# Editing a nanobody against an AlpA family phage regulatory protein

The starting design is a 126-residue nanobody whose three binding loops, CDR1 to CDR3, all rest on the target, an AlpA family phage regulatory protein from Methylococcaceae.

Target sequence: MKQFFPSTIQFRKLPDVKESTGDSRTTHYRKIQDGLMTRPVSRGGGRVAWPGYEIDAINRARVSGFRDEAIKDLVTKLHELRSLETWA

Starting design: QVQLVESGGGPVEAGGSLRLSCAASGRTTSIFAMAWFRQAPGKEREFLSVLWLVTLETSIADSVKGRFTMSRDPAKITVYLQMNGLKPEDTAVYYCAASRRKRLLNPDDPSQYNDWGQGTQVTVSS

Modelled complex:
């Protein structure tokens, strides 16, 4: 039986995220403000990245025809998955 | 609270097809998976399929693989079970279930689902 939930998390920095989504830096951060993309994770020292599976989930949803309201719902679920209880 | 309403059941001749729907309402942001089960008289609930709401991935039980397909509406929290090549042994009450578990480790275990629909009867005549 296939389980959701990645066994590892790999970070994508902004250049790789832009390549994955096709969005400009400005568009990427505007989407974050609008709830259409997840917020970055700190890597320490002012550096940020995004968990790759979050980018892939949003991309897959858009390929499947999800509109913005459904994408916002997905982003909410992705943020919920970041909690310590999820990974314990 | 999450409320689940199944529809689309009914009588069908062997070899026929049905498409079941399950609409979720209420606190749908709290659920992370939706599943289909069925229960024939005198038997335990049988797992059929699960869809993980974040990845849109699905798994289908071996007993119905190739005949049943699960999918999701891209606009709303509604899932479907497409049933083809129906046989009299598919006669059962079909249930929709939802899990609030962020990590659903045993999707075939009914105890891992928090919310259940009322069920819809499917009757396959020979």
């Amino acid at each position: 039986m296939k389980q959701f939930f990645p066994s590892t998390i790999q970070f994508r920095k902004l250049p790789d995220v832009k390549e994955s989504t096709g969005d400009s830096r400005t568009t990427h951060y505007r989407k974050i403000q609008d709830g259409l993309m997840t917020r970055p994770v700190s890597r320490g020292g002012g550096r940020v990245a995004w968990p790759g599976y979050e980018i892939d989930a949003i991309n897959r949803a858009r390929v499947s025809g999800f509109r913005d309201e459904a994408i916002k719902d997905l982003v909410t679920k992705l943020h919920e998955l970041r909690s310590l209880e999820t990974w314990a | 609270q999450v409320q689940l309403v199944e529809s689309g059941g009914g009588p069908v001749e062997a070899g026929g097809s049905l498409r079941l729907s399950c609409a979720a309402s209420g606190r749908t942001t709290s659920i992370f998976a939706m599943a289909w089960f069925r229960q024939a008289p005198g038997k335990e609930r049988e797992f059929l399929s699960v869809l993980w709401l974040v990845t849109l991935e699905t798994s289908i039980a071996d007993s119905v693989k190739g005949r049943f397909t699960m999918s999701r509406d891209p606009a709303k929290i509604t899932v479907y079970l497409q049933m083809n090549g129906l046989k009299p042994e598919d006669t059962a009450v079909y249930y929709c279930a939802a899990s609030r578990r962020k990590r659903l480790l045993n999707p075939d275990d009914p105890s891992q689902y928090n919310d259940w629909g009322q069920g819809t009867q499917v009757t396959v005549s020979s």

Numbering is sequential along each chain and follows no antibody scheme. CDR1 meets the target's helical Lys77 and Leu81. CDR2 reaches from that helix to the target's Phe4, Arg60 and Phe66, while CDR3 touches its N-terminal loop and the stretch from Glu80 to Thr86.

All structures and binding changes here are computed, and none has been checked by experiment. Each design is compared with the parent sequence, the best so far. Edited residues belong to the binder, and their contact partners to the target.

## Thr55Asp and Arg103Tyr

Thr55 in CDR2 packs against Phe4 and makes a backbone hydrogen bond with Arg60, while Arg103 in CDR3 lies against Phe5 and Thr86. What happens with aspartate and tyrosine in their places?

Prediction: This design is far less likely to bind, by the model. No reliable pose emerges, so contacts cannot explain the drop.

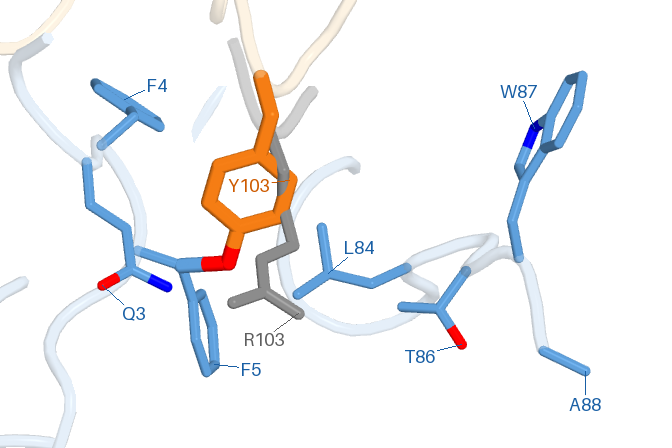
Arg103Tyr near the target's Phe5, Thr86 and Trp87, with the old side chain gray, the new one orange and target residues blue. These views use one predicted model apiece and draw its polar contacts as dashes; only those that persist from model to model count as bonds in the text.

## Thr55Asp and Arg103Thr

What if the same aspartate beside Phe4 is paired with a small threonine at 103?

Prediction: Predicted affinity falls sharply. Asp55 keeps the old contacts, but Thr103 trades Phe5 and Thr86 for Gln3, and the binder's Lys102 gains a salt bridge with Glu85. Either lost packing or a charge beside Phe4 could be responsible.

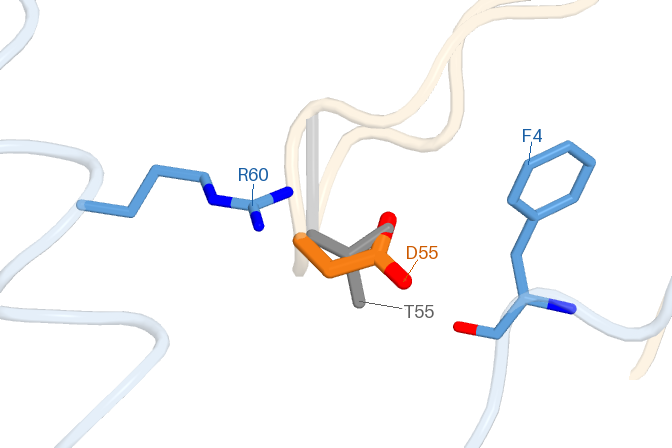
Thr55Asp with the target's Phe4 and Arg60.

## Thr55Phe and Lys102His

Lys102 in CDR3 forms a salt bridge with Glu80, hydrogen-bonds to Ser83 and touches Leu81. How does histidine fare here, with phenylalanine replacing Thr55 beside Phe4?

Prediction: The design is predicted to bind better and becomes the parent sequence. Phe55 nestles among Phe4, Phe5, Pro6, Tyr53, Ala57 and Leu81, a largely hydrophobic pocket that plausibly suits a ring. His102 gives up the salt bridge but stays against Glu80 and Leu81 and hydrogen-bonds to Thr86. Either edit may contribute.

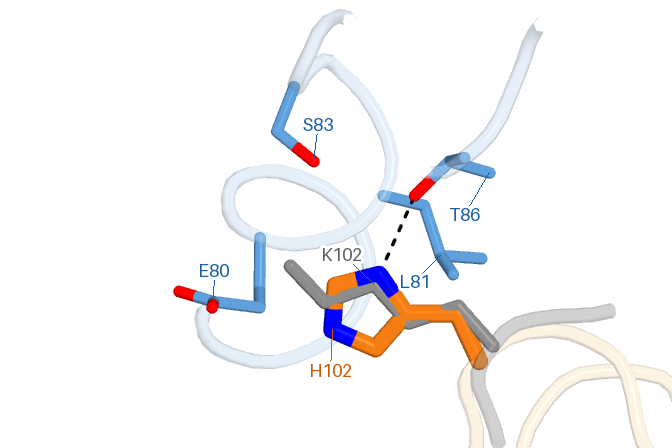
Lys102His with the target's Glu80, Leu81, Ser83 and Thr86.

## Leu105Arg

Leu105 in CDR3 now has no lasting contact with the target. Does a longer, charged side chain matter?

Prediction: Predicted binding is essentially unchanged, and the edit is not kept. Arg105 only grazes Met1 and Gln3, probably too lightly to count.

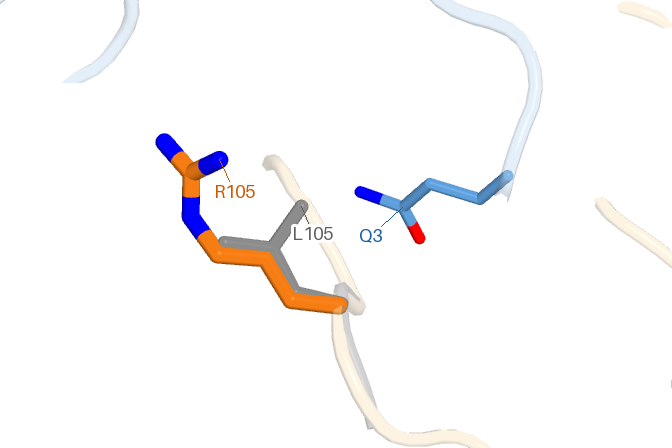
Leu105Arg beside the target's Gln3.

## Ile31Pro and Leu56Phe

Ile31 in CDR1 makes a backbone hydrogen bond with Lys77. Leu56 in CDR2 makes one with Arg60 and leans on Arg60, Ala61 and Phe66. How do two ring-bearing replacements do?

Prediction: Predicted binding is greatly reduced. Phe56 keeps the packing and adds Leu74, though its backbone bond goes. The binder's Thr28, Thr29 and Pro31 lose their bonds to Lys77, while its Ser30 bonds to Asp73 and Lys77. Proline may distort CDR1, but neither edit is tested alone.

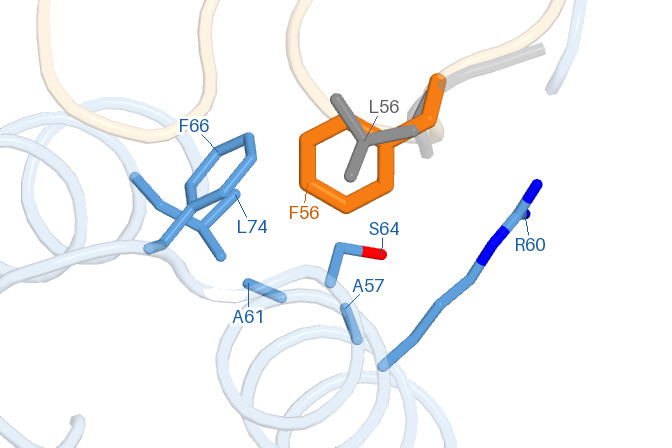
Leu56Phe among the target's Arg60, Ala61, Phe66 and Leu74.

## Phe32Ser and Asp108Leu

Phe32 in CDR1 covers Lys77 and Leu81, whereas Asp108 in CDR3 just brushes Met1. What follows from shrinking one and making the other hydrophobic?

Prediction: The pair is predicted to bind much worse, and no dependable pose is found. Losing the ring against the helix is a plausible cause, though Leu108 could also matter.

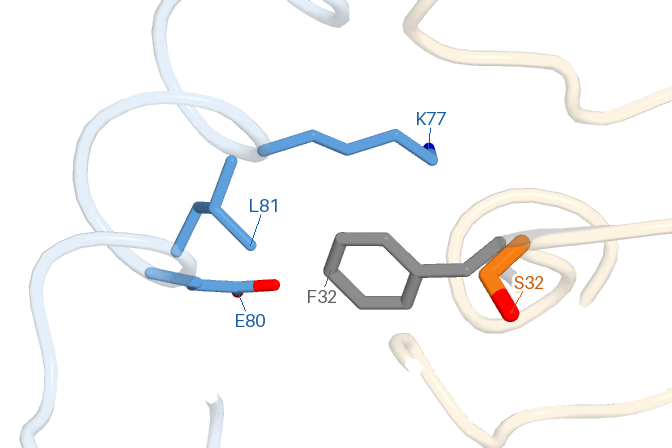
Phe32Ser with the target's Lys77, Glu80 and Leu81.

## Leu56Gln and Arg103Tyr

Leu56 rests on Arg60, Ala61 and Phe66, and Arg103 on Phe5 and Thr86. Do glutamine and tyrosine suit these spots?

Prediction: Predicted affinity falls steeply. Gln56 retains only Phe66, and Tyr103 keeps Phe5 but exchanges Thr86 for Gln3. The cost cannot be divided between them.

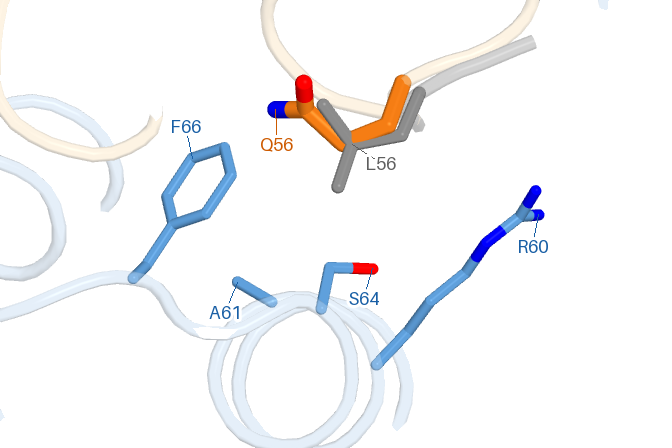
Leu56Gln with the target's Arg60, Ala61 and Phe66.

## Leu56Pro

What does proline alone do where Leu56 meets Arg60, Ala61 and Phe66?

Prediction: By the model, binding becomes much less likely. Pro56 touches only Arg60, and the backbone hydrogen bond disappears. Proline lacks an amide hydrogen and restricts the backbone, so it may bend CDR2 away from Phe66.

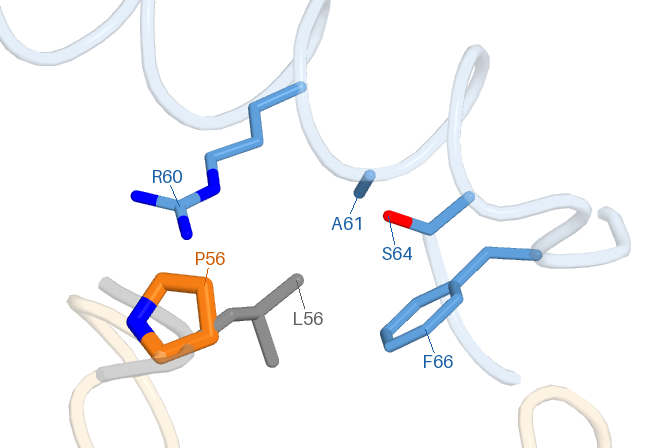
Leu56Pro near the target's Arg60, Ala61 and Phe66.

## Ile31Gln and Arg103Pro

Ile31 bonds to Lys77 through the backbone, and Arg103 contacts Phe5 and Thr86. How do glutamine and proline compare?

Prediction: There is a large fall in predicted affinity. Gln31 preserves the bond, but Pro103 merely skims Gln3, and the binder's His102 loses its packing on Glu80 and its bond to Thr86. A disturbed CDR3 is one possible reason, although the binder's Thr29 also lets go of Lys77.

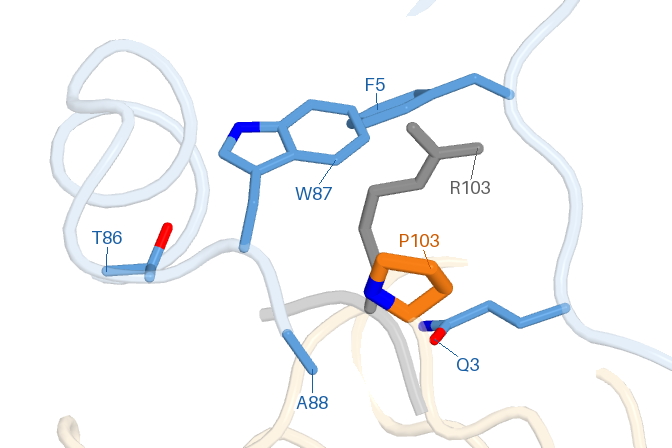
Arg103Pro near the target's Gln3, Phe5 and Thr86.

## Thr29Ser and Trp52His

Thr29 in CDR1 has a backbone hydrogen bond with Lys77, and Trp52 in CDR2 now hardly reaches Lys2. Does making both smaller change anything?

Prediction: Predicted binding stays about level, so neither edit is kept. Ser29 lightly touches Asp73, Thr76 and Lys77, and His52 grazes Phe5. Both the old bond and the large ring seem dispensable.

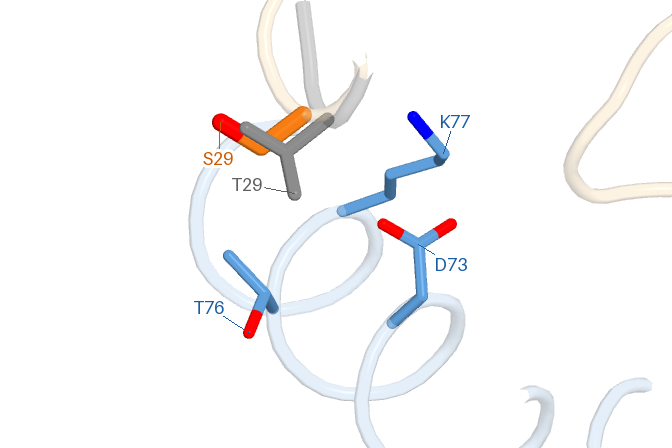
Thr29Ser with the target's Asp73, Thr76 and Lys77.

## Phe55Arg

Phe55 sits in the pocket lined by Phe4, Phe5, Pro6, Tyr53, Ala57 and Leu81. How does arginine fare there?

Prediction: This design is predicted to bind far worse. Arg55 hydrogen-bonds to the backbone of Gln3 and Phe4 and makes a backbone bond with Arg60, but packs only against Phe4. Polar bonds apparently cannot replace a ring filling the pocket.

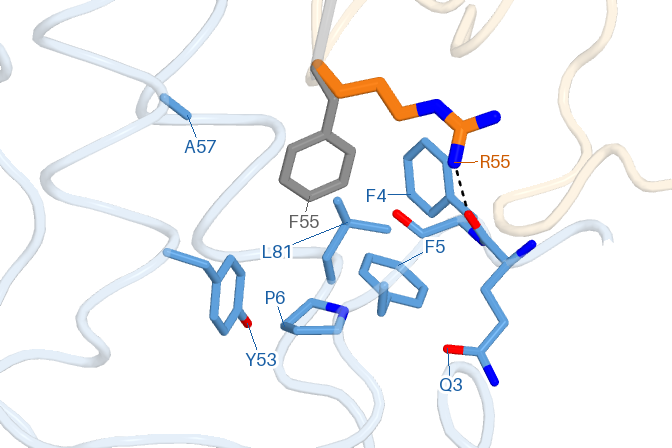
Phe55Arg among the target's Phe4, Phe5, Pro6, Tyr53, Ala57 and Leu81.

## Trp52Asn

Trp52 has only its faint contact with Lys2. What does a small, polar asparagine do?

Prediction: Predicted binding is improved, and this becomes the parent sequence. Asn52 just brushes Gln3 and Phe4, so contacts do not explain the gain. Since histidine, paired with Thr29Ser, brought none, trimming the side chain may not be the whole reason.

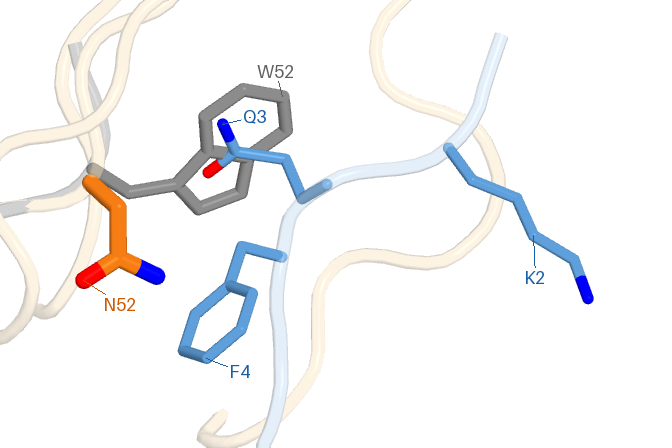
Trp52Asn with the target's Lys2, Gln3 and Phe4.

## Leu53Tyr and Leu104Asp

Leu53 in CDR2 lightly touches Leu74 and Lys77, and Leu104 in CDR3 grazes Gln3. What comes of a bulky ring and a negative charge?

Prediction: Predicted binding is severely reduced. Without a credible pose, contacts cannot show which edit is responsible.

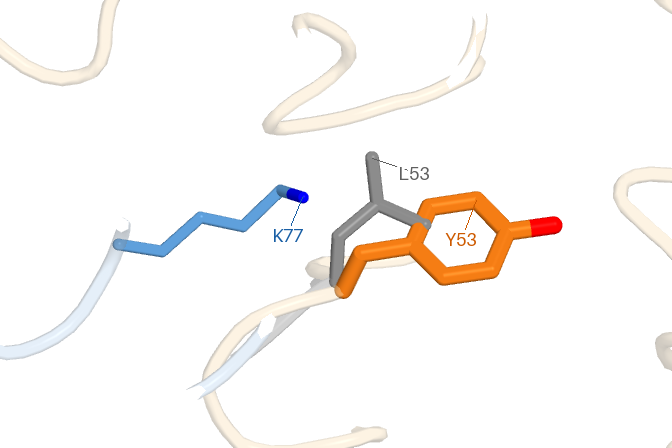
Leu53Tyr beside the target's Lys77.

## Leu56Thr

Leu56 still lies against Arg60, Ala61 and Phe66. How does the shorter threonine do?

Prediction: Predicted affinity hardly moves, and leucine stays. Thr56 keeps only Phe66, but the binder's Glu57 and Pro74 gain hydrogen bonds to the backbone of the target's Phe4 and Arg67, perhaps compensating. Gln56 also kept only Phe66, so that lost packing alone is unlikely to explain its design's result.

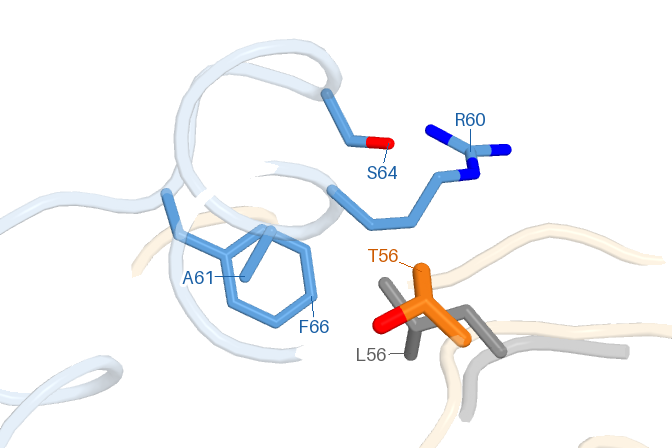
Leu56Thr with the target's Arg60, Ala61 and Phe66.

## Ser59Thr

Ser59 in CDR2 rests against Met1. Does an extra methyl group register?

Prediction: The design is about as likely to bind, by the model, and is set aside. Thr59 makes the same contact, so the methyl seems to add little.

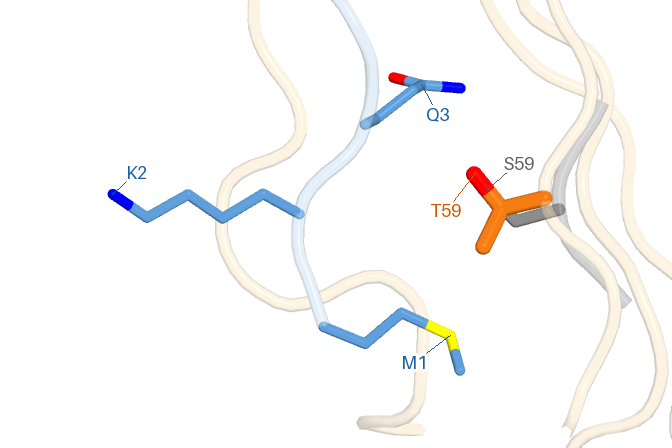
Ser59Thr with the target's Met1, Lys2 and Gln3.

## Leu53Asp and Leu105Arg

Leu53 skims Leu74 and Lys77, and Leu105 now just reaches Met1. What happens when both become charged?

Prediction: Predicted affinity rises, and both edits are kept. Asp53 forms a salt bridge with Lys77, and Arg105 hydrogen-bonds to the backbone of Ala88. The binder's Thr28 loses its bond to Lys77, and its Arg72 lies near that like charge. Leu105Arg alone was neutral in an earlier parent sequence, which points toward Asp53, though the new Ala88 bond may also help.

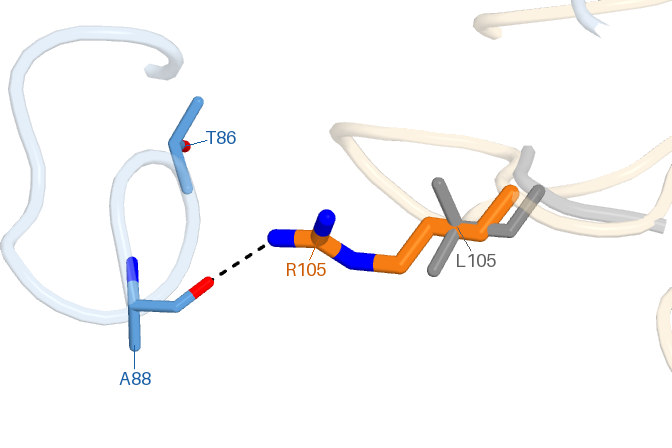
Leu105Arg with the target's Thr86 and Ala88.

## What this target wants from a binder

The best design carries Trp52Asn, Leu53Asp, Thr55Phe, Lys102His and Leu105Arg. It has a confidently modelled interface and is predicted to bind far better than the starting design.

Final design: QVQLVESGGGPVEAGGSLRLSCAASGRTTSIFAMAWFRQAPGKEREFLSVLNDVFLETSIADSVKGRFTMSRDPAKITVYLQMNGLKPEDTAVYYCAASRRHRLRNPDDPSQYNDWGQGTQVTVSS

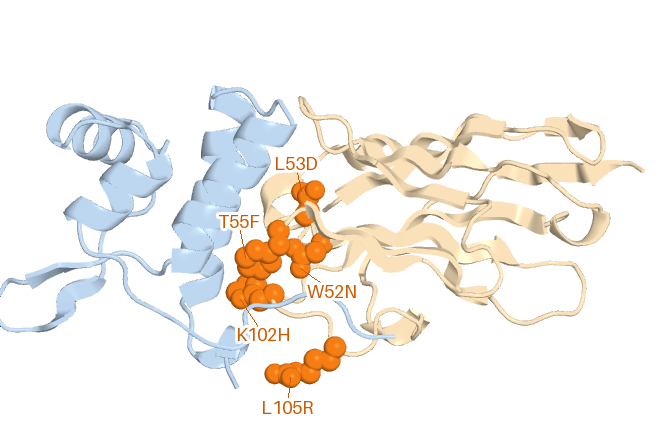
The final complex, with the target pale blue, the binder pale orange and side chains that differ from the start as orange spheres.

The predictions favor a hydrophobic center: the binder's Phe55 in the pocket around the target's Phe4, Tyr53 and Leu81, with the binder's Val54 and Phe32 against the helix bearing Lys77. At binder position 56, leucine or threonine serves against the target's Phe66.

Around that center, they favor polar binder residues: asparagine at 52, aspartate at 53 facing the target's Lys77, and histidine at 102 and arginine at 105 along its C-terminal end, though only Asn52 shows a gain on its own.

The clearest things to avoid are arginine at 55 and proline at 56. Every design with Asp55, or without Phe32, Ile31 or Arg103, is also predicted to bind much worse, but each carries a second edit, so those warnings are less certain.